The target is the small ribosomal subunit protein bS6 from Cyanobacteriota.

Target sequence, whose residues carry no prefix: MSNNYEMMYILRPDLSEEQVQEVSSKYKTMLQDSGASDLQVQVRGKRHLAYPIQNFNDGIYIQVNYKADGSQIKAVERDMRLGEMVIRYLTMKLDAEPIALEADAPPSEPAAPGA

Starting antibody Fv, with heavy (H:) and light (L:) chains each numbered sequentially: VH: EVQLVESGGGLVQPGGSLRLSCAASGFRIKRNSMNWVRQAPGKGLEWVGEIENFLKLITTHYAESVKGRFTISRDDSKNSLYLQMNSLKTEDTAVYYCARLPYFYTINGKPKDLEDPWGQGTTVTVSS VL: DIVMTQTPLSLSVTPGQPASISCKSSQSLRLVIEYEALNWVLQKPGQSPQRLIYEVSNRASGVPDRFSGSGSGTDFTLKISRVEAEDVGVYYCMQTYTLVTFGQGTKLEIK

The two are predicted to dock like this:
């Protein structure tokens, strides 16, 4: 049985166009190789963060939507956590609660005002 | 079919307040970056601000001309977007649109539907 | 802020003739090697804005193939191969690389 997932992650803002392409392709390939289908990788642009993450004031936002059985998530998140290019990530099962994990746990989590 | 419908415009005096609403259908506001864009009479389009949900954070960004005076919010249960406008000035006179704008790119795979709707607009007039 | 500069600001065209609109950004709009965050929006008289072109050159659904976009980096062009009466309106380029900025608009009229 396949479920719909949405993975969002933030890259360091100082990455080159080539590095952004390389990282986004890496995680797409990891998901595909482990059985995910219907992948859509979206670069959502460079955004100013509500507060600094790892002393960065901006980040490059990437979103990946895919269908999978969920066995893929741990390996991808581990790689993001161990690497140096992803500063924040979250995987959410659509129509369920998000799977919230942090890469390089920052000293404080962003607390954006809701309204 | 995706649609956006604005309401709440009207005549208000300088220094006053007004709240605009935008009702969405055909998609979930909470999964999208939503924008307010305005157009003063006889002028071009000016971005006002955005609200998005990314990584459990609801973040807002504003054009410098409205920062500190305008607040964007949303009500996910009503699938609605709001613009609270305080300390209004005559230069805030405009037609206000809510919109979902195309600010993401699909690198590889099936492209997302690019129905990026704009509402019909609601007119705000700030005058003595 | 990224400044978007359009030329010309006004364009009067005989029906059936081509039209070309230039848009320059104050910095590169390239998010990754293959994509630039440049879009075109059309506002017809008395109407709200509507999408026309996304990602430099991709036509939105329902947009006739006489519309084409091109360019890269900081220089972008919208072309209409054969202008028709229904094409009148104001054309805006719009960057979505960081936040959102519009060009000044180009008013297209039929002469």
């Amino acid at each position: 049985m396949s479920n719909n997932y949405e993975m969002m992650y933030i890259l360091r803002p100082d990455l080159s166009e080539e590095q952004v392409q390389e990282v986004s392709s890496k995680y797409k390939t990891m998901l595909q190789d482990s059985g995910a289908s219907d992948l859509q990788v979206q670069v959502r642009g460079k955004r100013h963060l509500a507060y600094p993450i790892q002393n960065f004031n901006d980040g490059i936002y990437i979103q990946v939507n895919y269908k999978a059985d969920g066995s893929q998530i741990k390996a991808v998140e581990r790689d993001m956590r161990l690497g140096e290019m992803v500063i924040r990530y979250l995987t959410m099962k659509l129509d369920a609660e998000p799977i919230a994990l942090e890469a390089d746990a920052p000293p404080s989590e962003p607390a954006a005002p809701g309204a | 079919e995706v649609q956006l419908v604005e309401s709440g415009g009207g005549l208000v005096q300088p220094g006053g307040s007004l709240r605009l609403s935008c009702a969405a259908s055909g998609f979930r506001i909470k999964r999208n970056s939503m924008n307010w864009v305005r157009q003063a009479p006889g002028k071009g389009l000016e971005w006002v601000g955005e609200i998005e949900n990314f990584l459990k954070l609801i973040t807002t960004h504003y054009a410098e001309s409205v920062k500190g005076r305008f607040t964007i919010s949303r009500d996910d249960s009503k699938n609605s977007l709001y613009l609270q406008m305080n300390s209004l000035k005559t230069e805030d006179t405009a037609v206000y649109y809510c919109a979902r704008l195309p600010y993401f790119y699909t690198i590889n795979g099936k492209p997302k539907d690019l129905e990026d709707p704009w509402g019909q607009g609601t007119t705000v007039t700030v005058s003595s | 802020d990224i400044v978007m500069t359009q030329t010309p600001l006004s364009l009067s065209v005989t029906p059936g003739q081509p039209a070309s609109i230039s848009c320059k950004s104050s910095q590169s709009l390239r998010l990754v090697i293959e994509y630039e965050a440049l879009n075109w929006v059309l506002q017809k008289p008395g109407q709200s804005p509507q999408r026309l072109i996304y990602e430099v050159s991709n036509r939105a659904s329902g947009v006739p193939d006489r519309f084409s976009g091109s360019g890269s980096g900081t220089d972008f062009t919208l072309k209409i191969s054969r202008v028709e009466a229904e094409d009148v309106g104001v054309y805006y380029c719009m960057q979505t690389y960081t936040l959102v900025t519009f060009g000044q608009g180009t008013k297209l009229e039929i002469k």

All structures and effects on binding described here are computer predictions, not laboratory measurements.

True or false: aspartate in place of H:Glu52, with phenylalanine in place of H:Leu55, alters binding very little? In CDR-H2, the glutamate forms a salt bridge with Arg47, while the leucine rests against Met8, Ile10, Arg88, Tyr89 and Leu90.

True, by prediction, so the starting design remains the baseline. The pose shifts, the aspartate pairs with Arg44, and the ring adds Tyr9 to the leucine's partners. Trading one arginine for another may be an even exchange.

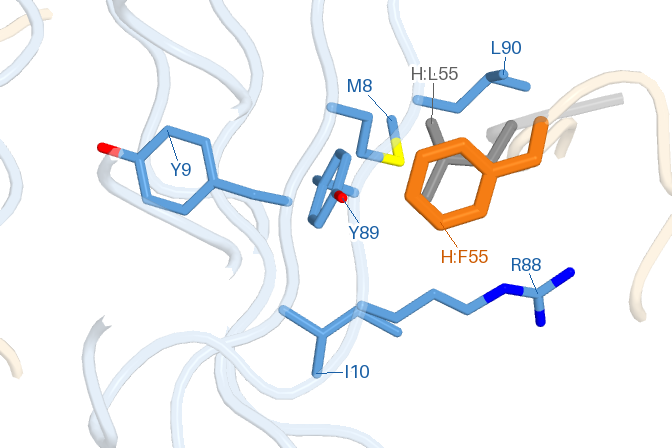
Phenylalanine (orange) in place of H:Leu55 (gray, overlaid on the new pose), with target residues Met8 to Ile10 and Arg88 to Leu90 in blue. Each close-up shows one of several predicted models, with close polar atoms joined by dashes; the text follows the consensus of the predictions, so the two can differ.

Does the binder hold on as well with aspartate in place of H:Glu52 and lysines in place of H:Asn53 and L:Asn58? The glutamate pairs with Arg47, H:Asn53 grazes Met8, and L:Asn58 in CDR-L2 has no stable partner.

Yes, and predicted binding is even better, making this the baseline. The aspartate pairs with Arg44, H:His61 meets Arg47, and H:Leu55 trades Ile10 and Arg88 for Glu6 and Met92. Neither lysine makes lasting contact, so any contribution from them is probably indirect.

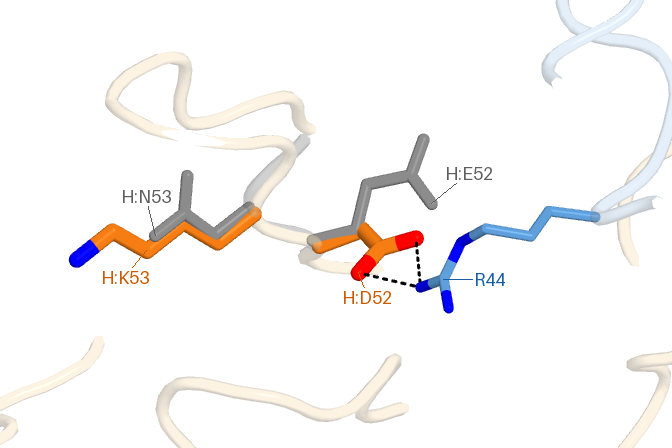
Aspartate in place of H:Glu52 and lysine in place of H:Asn53, with Arg44 and the old binder overlaid.

What would you anticipate from asparagine in place of L:Leu31, a CDR-L1 residue lying against Val43 and Gly45?

A large predicted decline, with no reliable pose. The likely reason is that a polar amide is a poor cover for this nonpolar patch of strand.

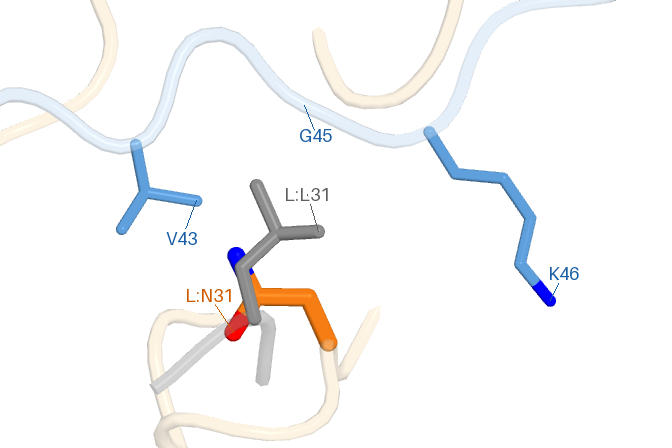
Asparagine in place of L:Leu31, with Val43, Gly45 and Lys46.

True or false: proline in place of L:Ile33 makes little difference? This CDR-L1 isoleucine touches the helix residues Glu17, Glu18 and Gln21, and its backbone hydrogen-bonds to Gln21.

True in the model, and the baseline stays. Proline keeps all three neighbours but loses the hydrogen bond, suggesting that nonpolar packing is enough here.

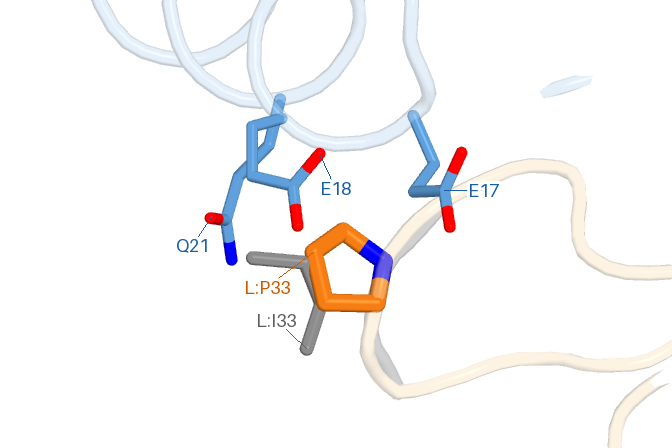
Proline in place of L:Ile33, beside Glu17, Glu18 and Gln21.

Is the target held as firmly with glutamate in place of L:Tyr97? This CDR-L3 tyrosine leans on Lys46 and shares a backbone hydrogen bond with it.

No, the predicted hold weakens. The backbone bond survives, another forms with Arg47, and L:Arg30 pairs with Glu17. However, the packing on Lys46 disappears, as do hydrogen bonds from L:Ile33 to Gln21 and L:Thr98 to Lys46. A ring along the lysine seems more useful than an opposite charge.

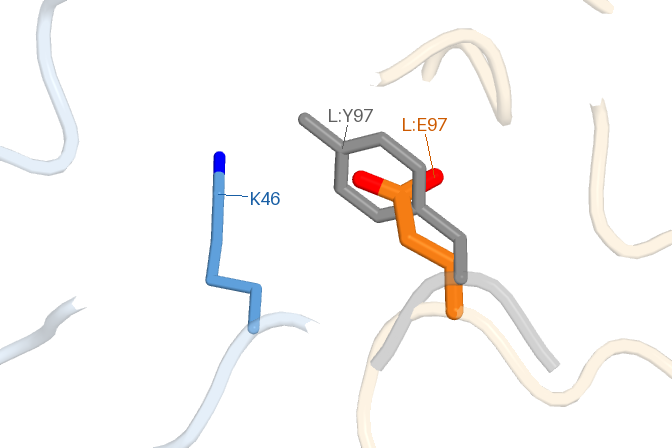
Glutamate in place of L:Tyr97, beside Lys46.

What would you expect from isoleucine in place of H:Asp52 and valine in place of H:Ile107? The aspartate pairs with Arg44, while H:Ile107 in CDR-H3 touches Val41 and Val43 and bonds to the Val41 backbone.

Essentially no difference in predicted binding, so neither is kept. Both new residues only brush the target, but the shifted pose adds hydrogen bonds from H:Tyr103 to Gln42 and the H:Leu55 backbone to Glu6. These may offset the losses, which include the salt bridge.

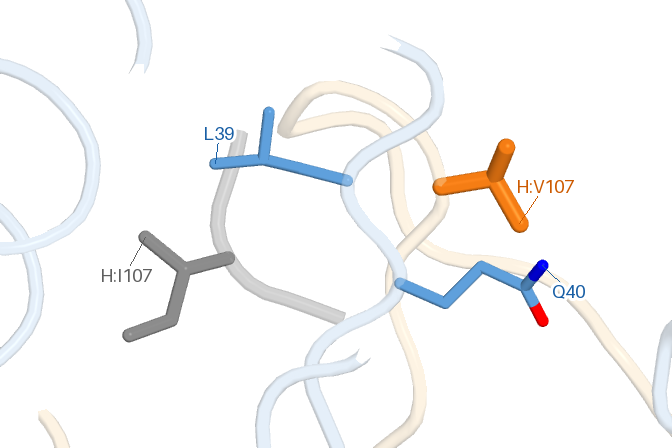
Valine in place of H:Ile107, with Leu39, Gln40 and the old binder overlaid.

True or false: glutamine in place of H:Phe104, with threonine in place of H:Lys112, leaves binding much the same? In CDR-H3, the phenylalanine lies across Gln42 and Arg44, and the lysine just reaches Gln40.

False; predicted binding deteriorates. The glutamine keeps only Gln42, and the threonine has no steady partner. Losing aromatic surface may be responsible, but the two changes cannot be separated.

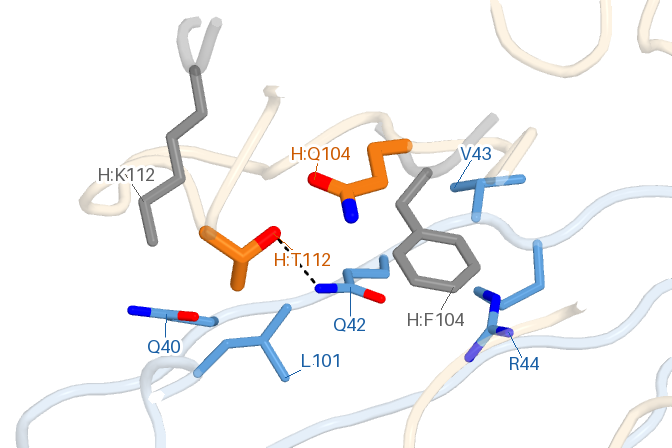
Glutamine in place of H:Phe104 and threonine in place of H:Lys112, with Gln40, Gln42, Val43, Arg44 and Leu101.

Does the binder grip as well with methionine in place of H:Leu55 and serine in place of H:Thr106? The leucine contacts Glu6, Met8, Leu90 and Met92, while the CDR-H3 threonine skims Gln40, Val41 and Gln42.

No, the modelled grip loosens. Methionine settles on Met8, Arg88, Tyr89 and Leu90, and serine grazes only Val41. Both changes remove a branched side chain, which might loosen the fit, though the contacts give no clear cause.

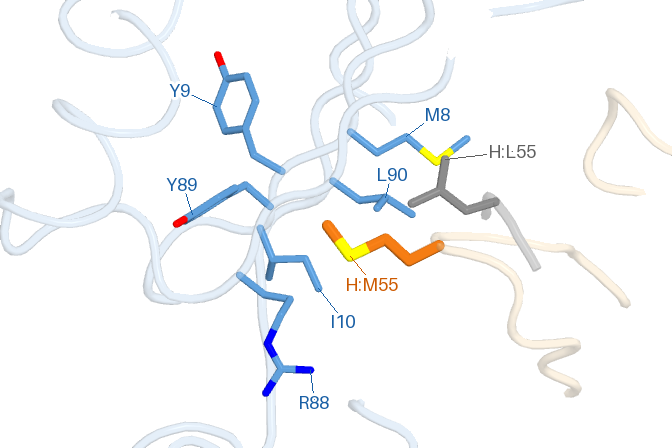
Methionine in place of H:Leu55, with Met8 to Ile10, Arg88 to Leu90 and the old binder overlaid.

If you try glycine in place of H:Lys56 and proline in place of L:Ile33, what do you anticipate? The CDR-H2 lysine rests on Met92, and the isoleucine on Glu17, Glu18 and Gln21.

About the same computed binding, so the baseline stands. Proline keeps the helix packing, glycine hardly reaches Leu90, and H:Leu55 slides from Glu6 and Met92 to Ile10 and Tyr89. This face of the sheet apparently accepts more than one arrangement.

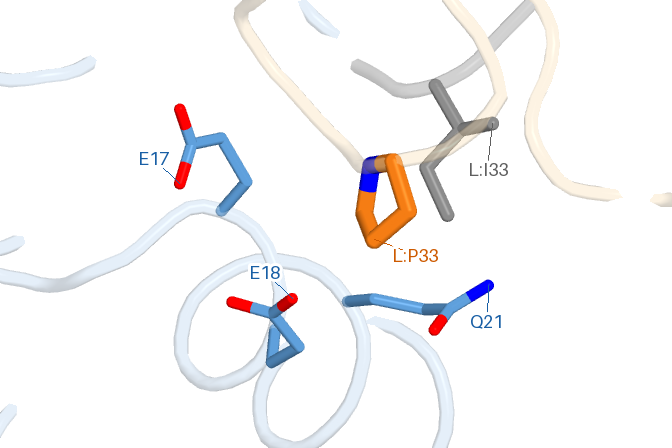
Proline in place of L:Ile33, with Glu17, Glu18 and Gln21.

True or false: serine in place of L:Val32 has little effect? This CDR-L1 valine sits against Val20 and Gln21 on the helix.

False; predicted binding improves, and the serine joins the baseline. It keeps both contacts and adds a hydrogen bond to Gln21, whose amide plausibly suits a small polar partner. The pose also shifts: H:Tyr103 bonds to Gln42 and the H:Arg31 backbone to Arg44, while H:Phe104 leaves Arg44 and H:Tyr105 loses its backbone bond to Val43. The benefit may therefore not be purely local.

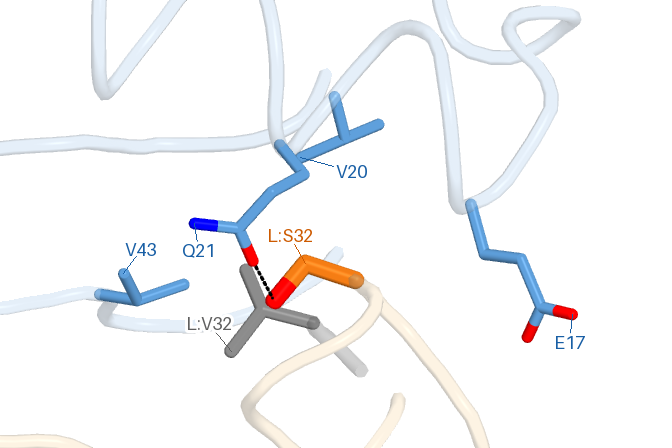
Serine in place of L:Val32, with Glu17, Val20, Gln21 and Val43.

Does binding hold up with phenylalanine in place of H:Tyr103 and proline in place of L:Ile33? The CDR-H3 tyrosine touches Gln42 and Arg44 and hydrogen-bonds to Gln42, while the isoleucine still meets Glu17, Glu18 and Gln21.

No, it is predicted to be far weaker. Phenylalanine retains only Arg44. Proline keeps its packing, but backbone bonds to Gln21 vanish here and at L:Glu34, as does the one from H:Arg31 to Arg44. The missing hydroxyl is the likelier cause, although proline's earlier tolerance comes from a baseline without L:Ser32.

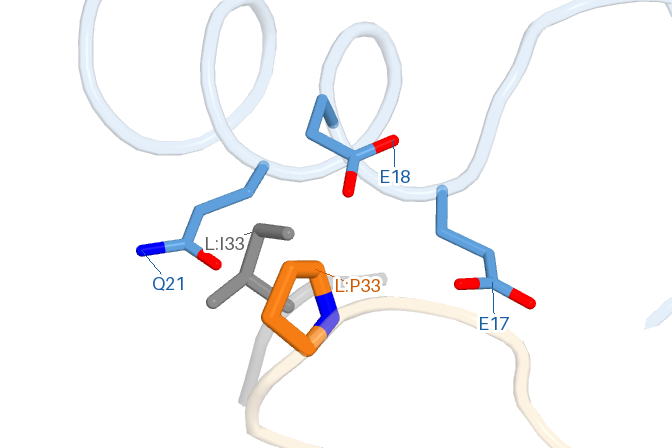
Proline in place of L:Ile33, near Glu17, Glu18 and Gln21.

What outcome would you expect from phenylalanine in place of L:Ser32, which touches Val20 and hydrogen-bonds to Gln21?

A steep fall in predicted binding. The ring reaches Val20, Gln21 and Val43 but cannot form the hydrogen bond, and the shifted pose separates H:Tyr103 from Gln42. With serine ahead of valine and phenylalanine far behind serine, the site seems to prefer something small and polar.

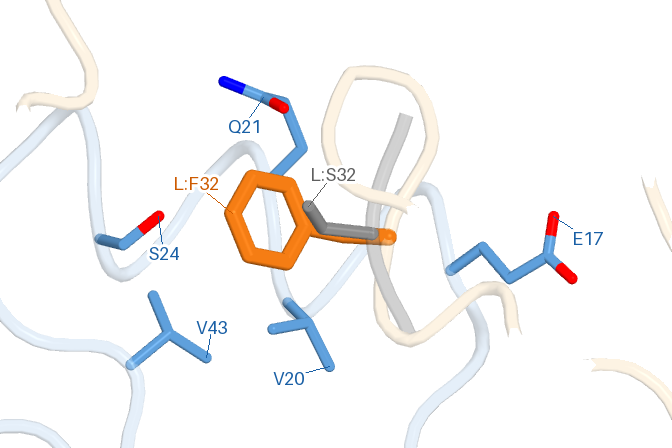
Phenylalanine in place of L:Ser32, with Glu17, Val20, Gln21, Ser24 and Val43.

True or false: isoleucine in place of H:Leu57, leucine in place of H:Thr106 and arginine in place of L:Tyr35 scarcely affect binding? H:Leu57 in CDR-H2 brushes Tyr51, H:Thr106 pairs backbones with Val41, and L:Tyr35 in CDR-L1 covers Val43.

False; predicted binding deteriorates sharply, and no dependable pose emerges. A charge beside nonpolar Val43 or disturbed backbone pairing could explain it, but no single change can be blamed.

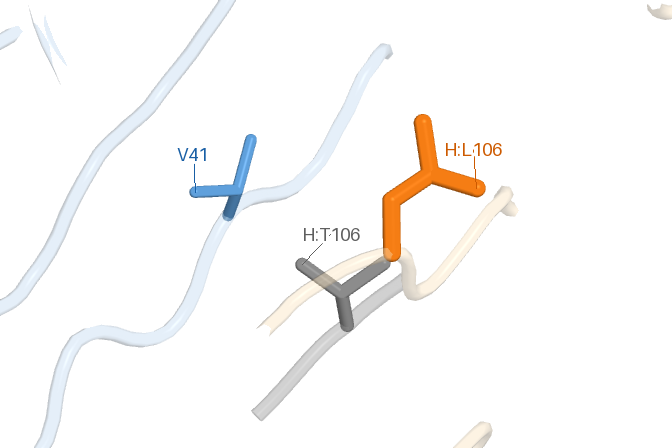
Leucine in place of H:Thr106, near Val41, with the variant laid onto the baseline's pose.

Is the hold as good with tyrosine in place of H:Arg31, aspartate in place of H:Lys56 and tryptophan in place of H:Gly109? The CDR-H1 arginine hydrogen-bonds to Arg44 and the Pro98 backbone, the lysine lies on Leu90 and Met92, and the CDR-H3 glycine grazes Lys28.

No, the computed hold is much poorer, and the pose is too uncertain to read. Lost arginine bonding, an acid beside nonpolar residues and crowding by tryptophan are all possible causes.

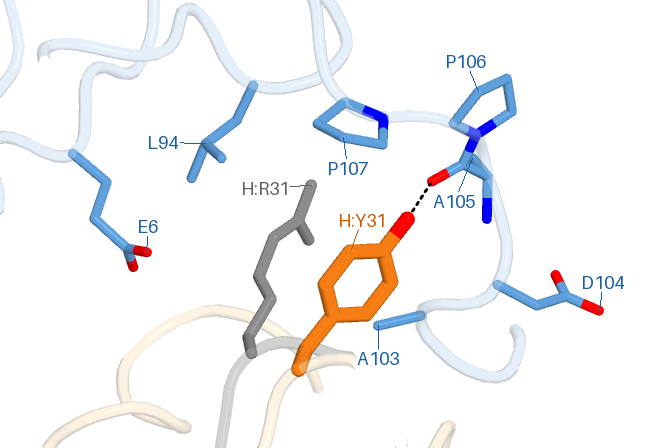
Tyrosine in place of H:Arg31, with Glu6, Leu94 and Ala103 to Pro107.

What would you anticipate from methionine in place of H:Asn32 and serine in place of L:Thr98? The CDR-H1 asparagine lightly touches Arg44, while the CDR-L3 threonine rests on Lys46 and bonds to its backbone.

A predicted improvement, and both enter the baseline. Serine preserves the threonine's contacts, while methionine meets Leu101 in the target's tail. In the shifted pose, H:Arg31 also reaches Leu101 and Gln42, and H:Leu55 bonds to Glu6 but leaves Met8. Nonpolar packing on the tail is a plausible reason, though neither change is tested alone.

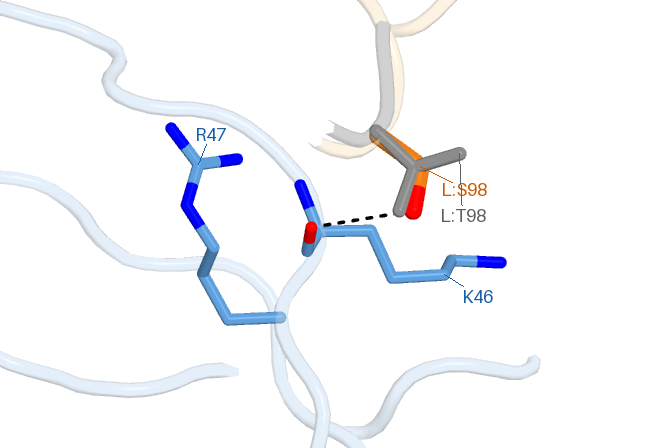
Serine in place of L:Thr98, with Lys46 and Arg47.

The best design overall carries H:Met32, H:Asp52, H:Lys53, L:Ser32, L:Lys58 and L:Ser98. It is predicted to bind far better than the start, through a confidently modelled interface.

Its sequence: VH: EVQLVESGGGLVQPGGSLRLSCAASGFRIKRMSMNWVRQAPGKGLEWVGEIDKFLKLITTHYAESVKGRFTISRDDSKNSLYLQMNSLKTEDTAVYYCARLPYFYTINGKPKDLEDPWGQGTTVTVSS VL: DIVMTQTPLSLSVTPGQPASISCKSSQSLRLSIEYEALNWVLQKPGQSPQRLIYEVSKRASGVPDRFSGSGSGTDFTLKISRVEAEDVGVYYCMQTYSLVTFGQGTKLEIK

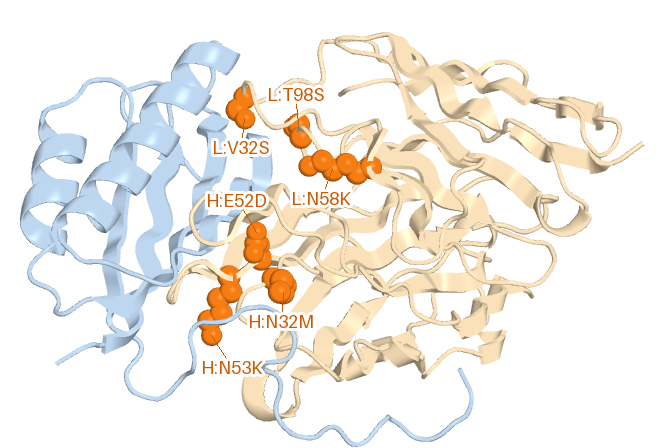
The whole final complex, with the target pale blue, the binder pale orange and side chains that differ from the start as orange spheres.

The predictions favor a binder that follows the target's strand from Gln40 to Arg47. H:Thr106, H:Phe104 and L:Tyr97 pair with its backbone, L:Leu31 and L:Tyr35 give Val43 nonpolar cover, and aromatic side chains appear to suit H:103, H:104 and L:97, preferably tyrosine at H:103. H:Glu50 and H:Asp52 meet Arg47 and Arg44, though the latter salt bridge seems dispensable.

Around that strand, the models favor a small hydrogen-bonding residue at L:32 facing Gln21 and a hydrophobic one such as leucine at H:55. Arginine at H:31 and methionine at H:32 probably help by engaging the tail. The predictions argue against a polar amide at L:31, bulk at L:32 and an acid at L:97. Less certainly, because other changes accompany them, they also disfavor removing the hydroxyl of H:Tyr103 or the ring of H:Phe104, and placing a charge beside Val43.